The target is the ATP-binding protein of an ABC transporter from Gammaproteobacteria.

Target sequence: MDATSNSIVQAQGLEKRIDGPSGPLDILRGITLAVAPGESVAILGASGSGKSTLLGLLAGLDAPSAGEVRLLGENIGQLDEDGRAALRAGSVGFVFQSFQLLPALTALENVVLPLELNPAHDGLASTAITARAREALDQVGLAARAAHYPYQLSGGEQQRVAIARAIVDRPAVLFADEPTGNLDADTGTRIIDLLFRLAGSGDAGTGAAMVLVTHDPALAERCDRVIHLQDGILA

Starting nanobody, numbered sequentially along the chain: QVQLQESGGGLVQAGGSLRLSCAASGSISDFFRVGWYRQAPGKQRELVAVIYNRKPVYADSVKGRFTISRDNAKNTVYLQMDSLRPEDTAVYYCNAALLGGGVYQYWGQGTQVTVSS

This is the structural model for those sequences.
């Protein structure tokens, strides 16, 4: 018996509780949601709403206090950290507000890294891996900056490198955490246009599903669906 | 479409060994996940051992006792089960999953493993 998945990310009754100085704090209070293949979903919420915590749980970067997350059809609560990392390799990409580029690596080397870390590519020649990374940099308009380190790049250029890194291995799902939060309005608009173009369907796009957390309603409206998060509860 | 067929189950005494095989009707080399899950009566299906691309991953309850492997030339996945315990009693299911616009999973019909105390 086979089944066709109708969700690439799924949460059921998801809770997150931490021990605070004044007793338990309920960060998330029973989140149920699903993301279809190729669907873009915005999680819109204010600072302190739990949106980054929710994204981390959905991506398998942290463990929930209760409830279940399925990522790529796998109940990730049944995996340890090595298993969750193995599931994500080649299948999940990330775009962060602070870019999260490795400062000791050039732009090209940052984009190469996901390919080198994915065991599916262990048989490929280094020239083939490098060629794929260069192609991804060209897609974000930074072919001429491949040898530059992050400190030599503007914020917009760093985010373009981060986008290239996120899409280079053609993941099934992208998680984006406030991707324009450190950018001016014009640069942010260009970065968002690029992200949706490269993640979406079409010749240049990967067709990935996307989960985007943001406090910006205009950015959220770019997604196929908007989910509101307030005080750890979906509205 | 790939069809999966398990074999190698049966009755075994505690401390014994079994080797499960899962034959695929087509190539499984491009699947991002192949492996084994199990379901005991009245319990949810749980992961036993899977290979993500080339990386084997095991449930804590079977680490050190079970070994997963694959033979791409034969399109077959194996589960070597050593030091079996009564709590390993379950129906064991082969699974393979492919990414291609969505997550497509294929399941075998299952093979019973019974470990007597």
């Amino acid at each position: 018996m086979d089944a066709t998945s109708n969700s690439i990310v799924q949460a059921q009754g998801l809770e997150k509780r931490i021990d605070g100085p004044s007793g338990p704090l309920d960060i998330l209070r029973g989140i149920t949601l699903a993301v279809a293949p190729g669907e873009s979903v915005a999680i819109l919420g204010a600072s302190g709403s739990g949106k980054s915590t929710l994204l981390g749980l959905l991506a398998g970067l942290d463990a929930p206090s209760a409830g279940e997350v399925r990522l790529l059809g796998e109940n990730i609560g049944q995996l340890d950290e090595d298993g969750r990392a193995a599931l994500r390799a080649g299948s999940v990409g990330f775009v962060f507000q602070s870019f999260q580029l490795l400062p000791a690596l050039t732009a090209l080397e940052n984009v190469v890294l996901p390919l080198e870390l994915n065991p599916a590519h262990d048989g490929l020649a280094s020239t083939a891996i490098t060629a794929r990374a260069r192609e991804a940099l060209d897609q974000v308009g930074l072919a001429a900056r491949a040898a530059h380190y992050p400190y030599q790049l503007s914020g917009g250029e760093q985010q373009r490198v981060a986008i290239a890194r996120a899409i280079v291995d053609r993941p099934a799902v992208l998680f984006a955490d406030e991707p324009t939060g450190n950018l001016d309005a014009d640069t942010g608009t260009r970065i968002i246009d690029l992200l949706f173009r490269l993640a979406g369907s079409g010749d240049a796009g990967t067709g990935a599903a996307m989960v985007l957390v943001t406090h910006d309603p205009a950015l959220a409206e770019r997604c196929d669906r908007v989910i509101h998060l307030q005080d750890g509860i979906l509205a | 479409q790939v069809q999966l067929q398990e074999s190698g189950g049966g009755l075994v005494q505690a401390g014994g060994s079994l080797r499960l095989s899962c034959a695929a009707s087509g190539s499984i080399s491009d699947f991002f996940r192949v492996g084994w899950y199990r379901q005991a009566p009245g319990k949810q299906r749980e992961l036993v051992a899977v290979i993500y691309n080339r990386k084997p991953v095991y449930a804590d309850s079977v680490k050190g006792r079970f070994t997963i492997s694959r033979d791409n030339a034969k399109n077959t996945v194996y589960l070597q089960m050593d030091s079996l315990r009564p709590e390993d009693t379950a129906v064991y299911y082969c699974n393979a999953a492919l990414l291609g616009g969505g997550v497509y999973q294929y399941w075998g019909q299952g093979t019973q493993v019974t470990v007597s105390s």

All structures and binding effects here come from computation, not measurement.

## Candidate 1: Val57Leu

When Val57Leu is modeled, the complex is destabilized relative to the starting design, our first reference. Val57, in CDR2, rests against target Gly83 in a helix. With leucine, no reliable binding pose emerges. Its branching, one carbon farther out, may suit that surface less well.

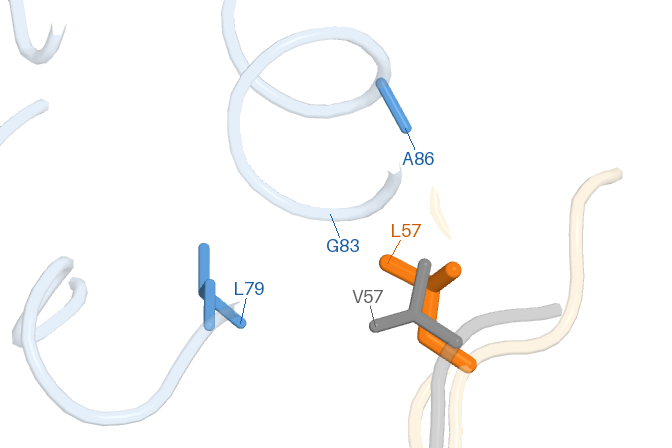
Val57Leu near target Leu79, Gly83 and Ala86, with the old side chain gray, the new one orange and target residues blue. Each close-up shows one of several predicted models, with close polar atoms joined by dashes; the text counts only contacts that most of the models share.

## Candidate 2: Leu99Met and Val103Arg

I'd call Leu99Met with Val103Arg a predicted loser for binding. In CDR3, Leu99 contacts target Ala172, and Val103 contacts target Ile8 and Leu72. The variant cannot be placed confidently. A charge against those hydrophobic residues may be costly, though either change could be responsible.

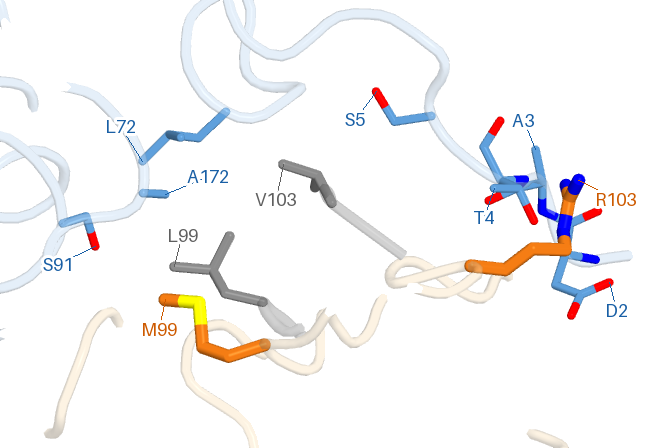
Leu99Met and Val103Arg, overlaid on the earlier pose, near target Leu72 and Ala172.

## Candidate 3: Val103Trp and Gln105Pro

For Val103Trp with Gln105Pro, the predicted outcome is a loss of affinity. Gln105 only grazes target Asp2, Ala3 and Gly73, and the variant's pose is uncertain. Tryptophan might crowd the site valine occupies, or proline might distort CDR3.

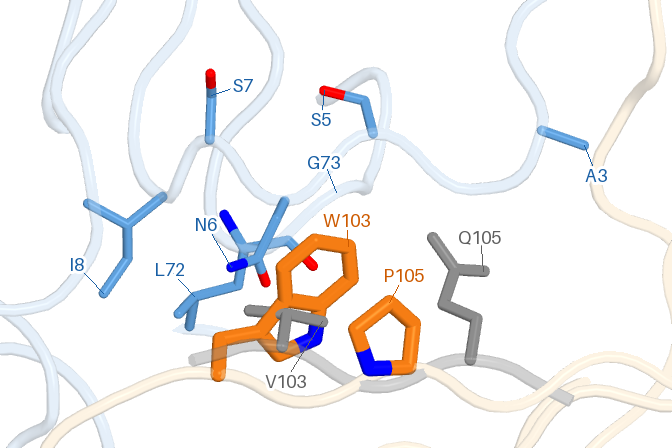
Val103Trp and Gln105Pro near target Ala3, Ile8, Leu72 and Gly73.

## Candidate 4: Phe32Leu

Given Phe32Leu, the variant is expected to fall short of the reference in binding. Phe32, in CDR1, lies against target Leu72. Leucine is also hydrophobic, yet yields no dependable pose, suggesting that the ring's size or flat face matters.

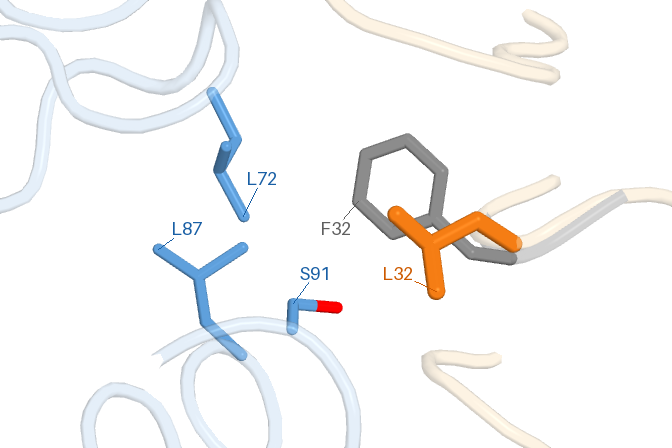
Phe32Leu, overlaid on the earlier pose, near target Leu72, Leu87 and Ser91.

## Candidate 5: Val103Glu

The Val103Glu variant's predicted binding underperforms the reference. The model no longer settles on a pose. Glutamate would probably shed water beside target Ile8 and Leu72 without finding a compensating charge.

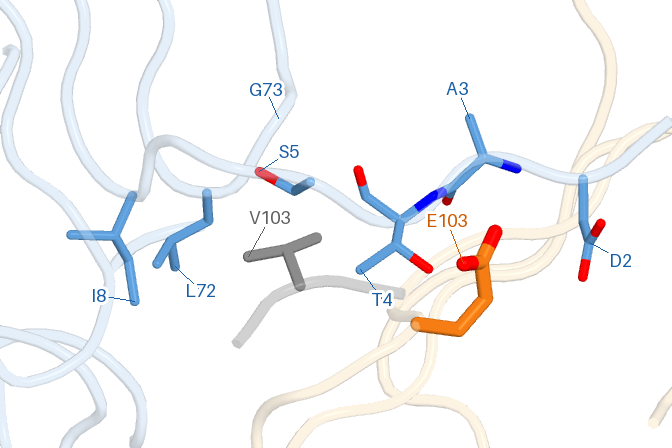
Val103Glu, overlaid on the earlier pose, near target Ile8, Leu72 and Gly73.

## Candidate 6: Arg33Gln and Asn53Tyr

Modeling Arg33Gln with Asn53Tyr gives a less stable complex. In the reference, Arg33 of CDR1 forms a salt bridge with target Glu74, and Asn53 of CDR2 touches target Ala120. The variant has no trustworthy pose. Neutral glutamine cannot keep the salt bridge, but tyrosine's bulk could also be at fault.

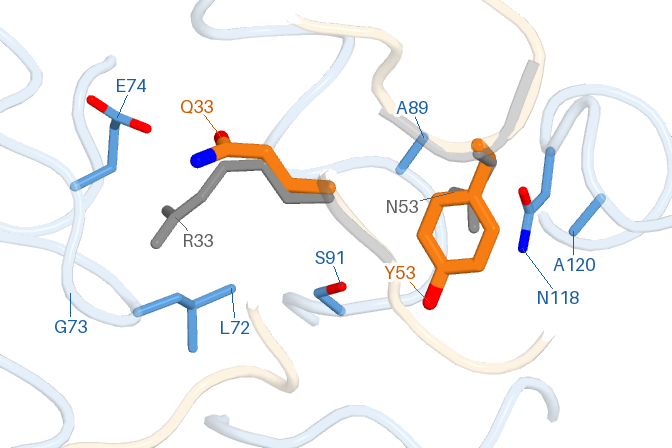
Arg33Gln and Asn53Tyr, overlaid on the earlier pose, near target Glu74 and Ala120.

## Candidate 7: Gly102Leu

I'd count Gly102Leu a loser for predicted binding. Gly102, in CDR3, only brushes target Pro37, and leucine leaves the docking uncertain. So faint a contact explains little; perhaps the loop needs glycine's backbone freedom.

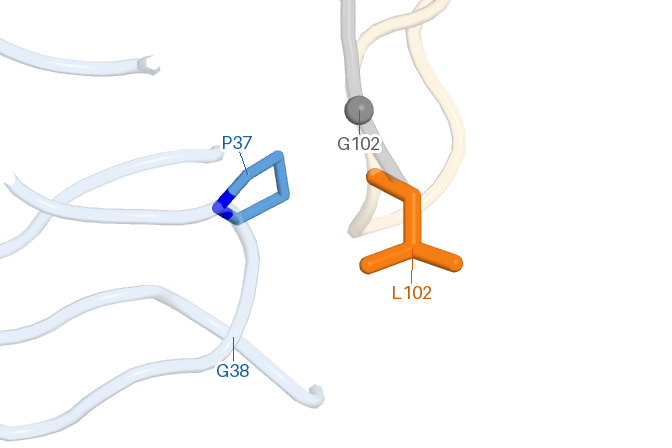
Gly102Leu near target Pro37 and Gly38.

## Candidate 8: Gly101Lys

For Gly101Lys, the predicted outcome is a large gain of affinity, and this variant becomes the reference. Gly101, in CDR3, skims target Pro37, while lysine skims target Ile8, Pro37 and Gly38. These marginal contacts do not explain the gain. An effect on loop shape or long-range attraction is possible.

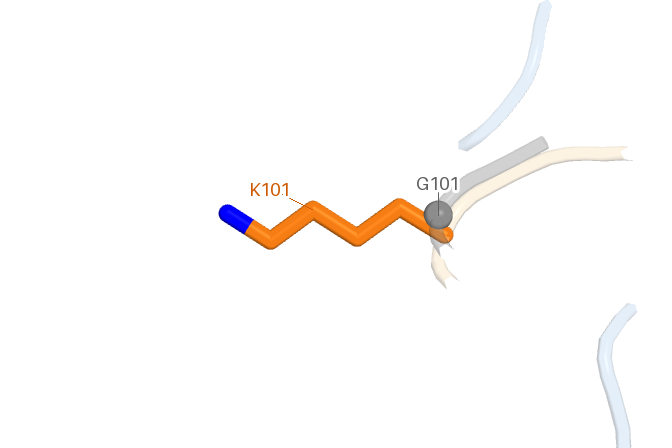
Gly101Lys, with no target residue close enough to draw.

## Candidate 9: Lys101Asn

Given Lys101Asn, binding is expected to fall far short of the reference. Asparagine still grazes target Pro37 and Gly38 but misses Ile8. Binder Tyr104 and Tyr106 gain contacts with target Ser5 and Ala3, respectively, without rescuing the design. Lysine's length or charge seems to matter, beyond simply replacing glycine.

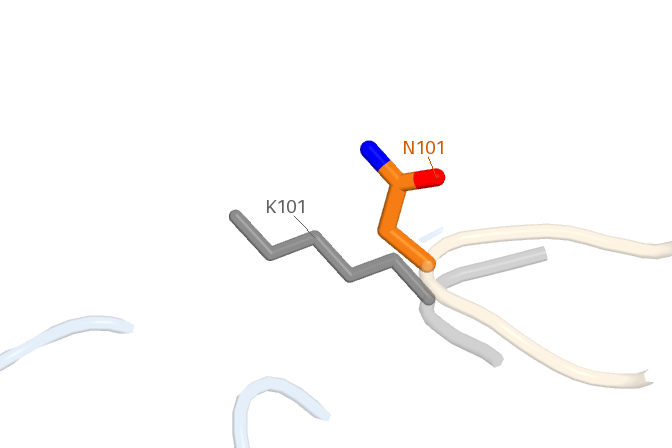
Lys101Asn, with no target residue near enough to show.

## Candidate 10: Val103Leu and Tyr104Asn

The variant with Val103Leu and Tyr104Asn outperforms the reference in predicted binding, and both changes carry forward. Val103 sits against target Leu72, whereas leucine only lightly meets Leu72 and Gly73. Tyr104 grazes target Asn6, while asparagine has no steady partner. Meanwhile, binder Phe32 gains contact with target Leu87. The benefit may be indirect, and neither change can be credited alone.

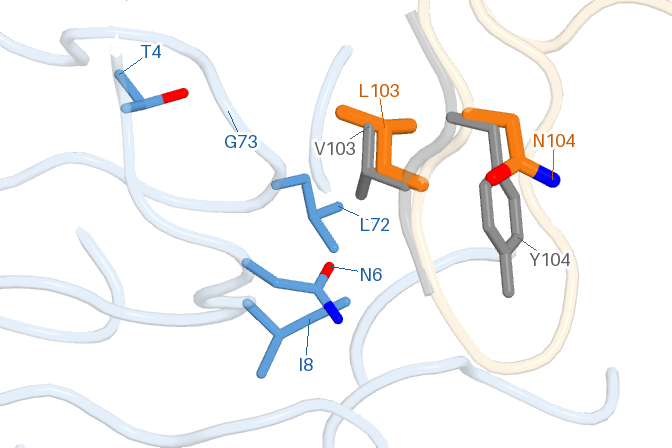
Val103Leu and Tyr104Asn near target Asn6, Ile8, Leu72 and Gly73.

## Candidate 11: Phe32Leu and Leu103Phe

When Phe32Leu and Leu103Phe are modeled together, the complex is strongly destabilized. No convincing pose remains. The ring that met target Leu72 and Leu87 is gone, and a new ring at 103 evidently does not compensate. Phe32Leu was already unfavorable alone, so the effect of Leu103Phe is unclear.

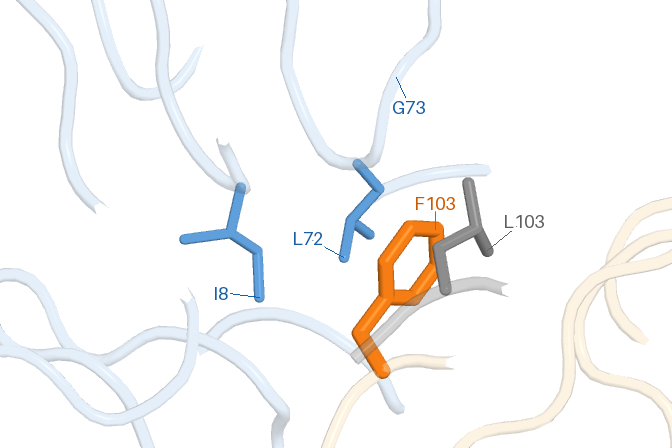
Leu103Phe near target Ile8, Leu72 and Gly73.

## Candidate 12: Arg54His and Val57Tyr

I'd call Arg54His with Val57Tyr a loser in predicted affinity. In CDR2, position 54 shifts from target Pro119 to Ala120. Tyr57 keeps target Gly83, adds Leu79 and Asp80, and hydrogen-bonds to Asp80, including its backbone. Size alone therefore seems not to explain Val57Leu.

Binder Asn53 gains a hydrogen bond to the backbone of target Ala89, but Lys55 trades target Ala86 for Pro119, and Phe32 loses target Leu87. The rearrangement may cost more than the new bonds return.

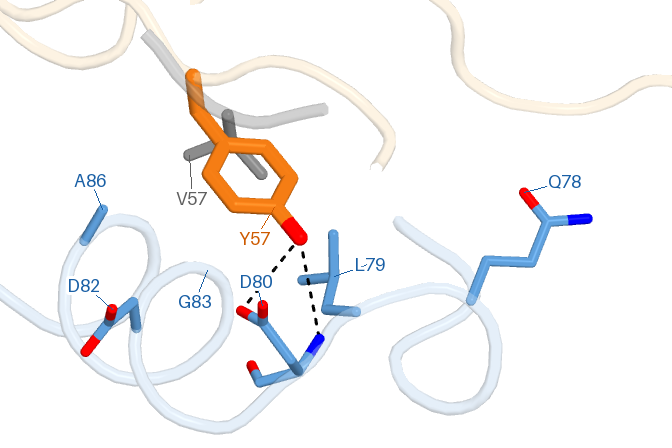
Val57Tyr near target Leu79, Asp80 and Gly83.

## Candidate 13: Tyr52Ile and Leu99Arg

For Tyr52Ile with Leu99Arg, the prediction is essentially no change in affinity, so the reference stays. In CDR2, isoleucine loses tyrosine's hydrogen bond to target Glu74, keeps Ala86 and Leu87, and adds Leu79. Position 99 gives up target Ala172 and merely brushes Ala120.

Binder Asn53 leaves target Ala120 and hydrogen-bonds to the backbones of Ala86 and Ala89. Binder Val57 loses target Gly83, while binder Asp60 escapes the like charge of target Asp80. Gains and losses plausibly cancel.

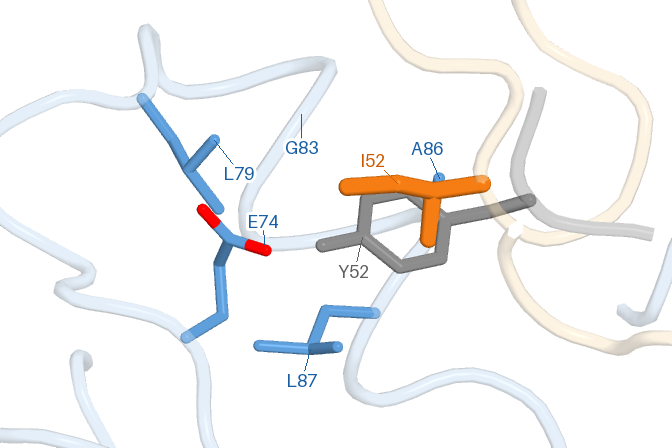
Tyr52Ile near target Glu74, Leu79, Ala86 and Leu87.

## Candidate 14: Arg33Lys and Arg54Lys

Given Arg33Lys and Arg54Lys, the variant is expected to surpass the reference in binding, and it takes over that role. Lys33 preserves the salt bridge with target Glu74, and Lys54 preserves the contact with target Pro119. Binder Tyr52 gains target Leu79, while Phe32 loses target Leu87. Slimmer side chains with the same charge may fit better, though their contributions cannot be separated.

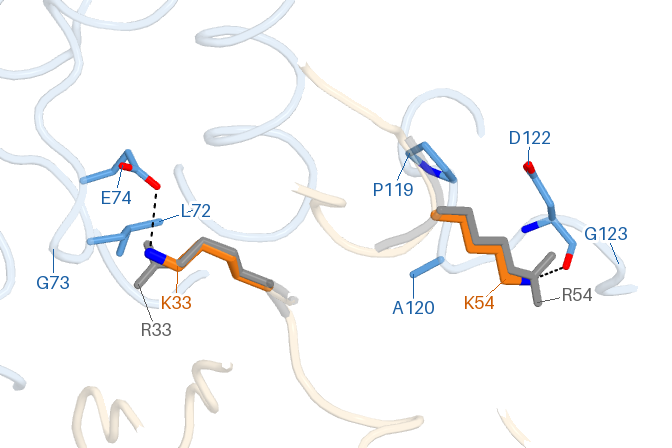
Arg33Lys and Arg54Lys near target Glu74, Pro119 and Ala120.

## Candidate 15: Tyr52Thr

The Tyr52Thr variant's predicted binding underperforms the reference by a wide margin. Tyr52 hydrogen-bonds to target Glu74 and lies against Glu74, Leu79, Ala86 and Leu87. Threonine gives no credible pose. Since isoleucine was tolerated alongside Leu99Arg, lost hydrophobic bulk is a likelier cause than the lost hydrogen bond alone.

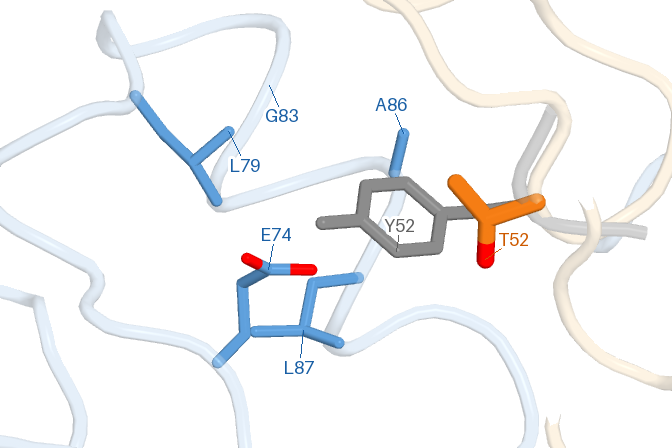
Tyr52Thr, overlaid on the earlier pose, near target Glu74, Leu79, Ala86 and Leu87.

## Candidate 16: Phe32Arg

With Phe32Arg modeled, the complex is greatly destabilized. Arginine abandons target Leu72, settles against Gly90, and hydrogen-bonds to Ser91 and the Gly90 backbone. Binder Lys101 picks up target Gly207, while Leu99 loses target Ala172. The new polar contacts apparently cannot replace an aromatic ring against Leu72.

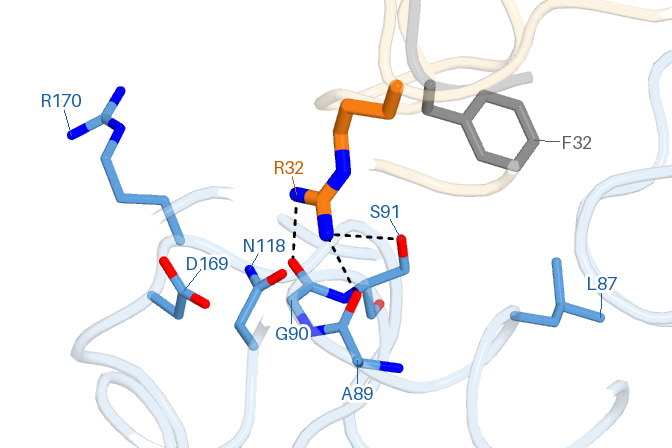
Phe32Arg near target Leu87, Gly90 and Ser91.

## Candidate 17: Asn53Asp and Lys101Asp

I'd call Asn53Asp with Lys101Asp a heavy loser for predicted binding. In the reference, Asn53 contacts target Ala120 and Lys101 skims target Pro37; the variant's placement is unresolved. Losing Lys101 was costly before and could suffice here, though a negative charge at 53 may contribute.

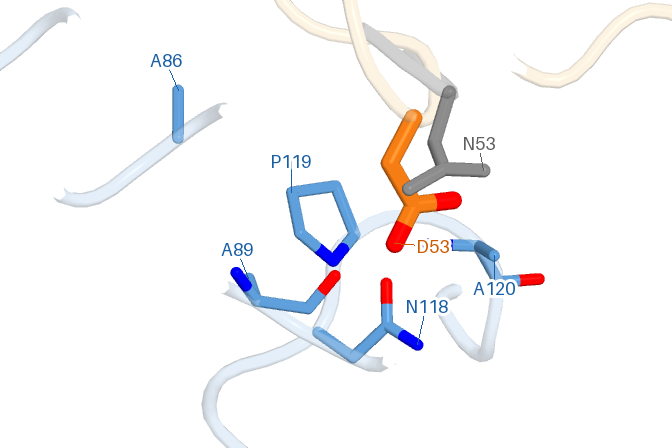
Asn53Asp, overlaid on the earlier pose, near target Ala89, Pro119 and Ala120.

## What the target asks of a binder

The best design is candidate 14, which carries Arg33Lys, Arg54Lys, Gly101Lys, Val103Leu and Tyr104Asn. Its interface is modeled confidently, and its predicted binding is far better than the starting design's.

Final sequence: QVQLQESGGGLVQAGGSLRLSCAASGSISDFFKVGWYRQAPGKQRELVAVIYNKKPVYADSVKGRFTISRDNAKNTVYLQMDSLRPEDTAVYYCNAALLGKGLNQYWGQGTQVTVSS

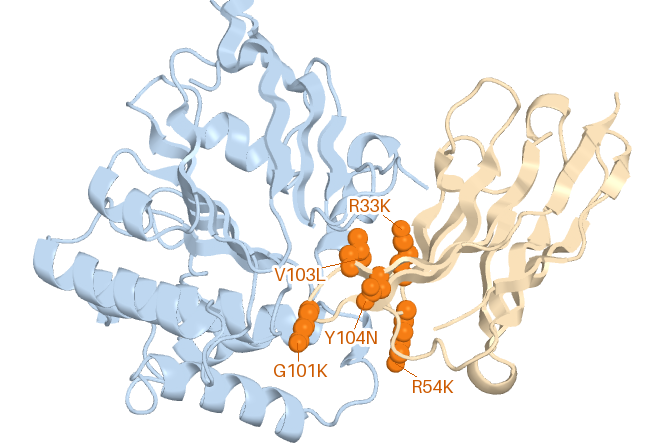
The final complex, with the target pale blue, the binder pale orange and the changed side chains as orange spheres.

The predictions favor hydrophobic cover for target Leu72, supplied by binder Phe32, Leu99 and Leu103. Around target Glu74, they favor a positive charge at binder position 33, with hydrogen bonds from Tyr37 and Tyr52. Position 52 seems to need enough hydrophobic bulk to reach target Leu79, Ala86 and Leu87.

In CDR2, Asn53, Lys54, Lys55 and Val57 meet target Ala120, Pro119, Ala86 and Gly83, respectively. The framework contributes too, although it was never varied: Leu47 makes a backbone hydrogen bond with target Gln78, and Lys63 pairs with target Asp80, despite the like charge of binder Asp60 nearby. In CDR3, the predictions strongly favor lysine at 101, for reasons the contacts leave open, and prefer glycine to leucine at 102.

They disfavor replacing Phe32 with leucine or arginine, shrinking position 52 to threonine, putting leucine at 57, placing a charge at 103, or giving up Lys101. Extra hydrogen bonds are no guarantee of better predicted binding when they come with the loss of existing hydrophobic contacts.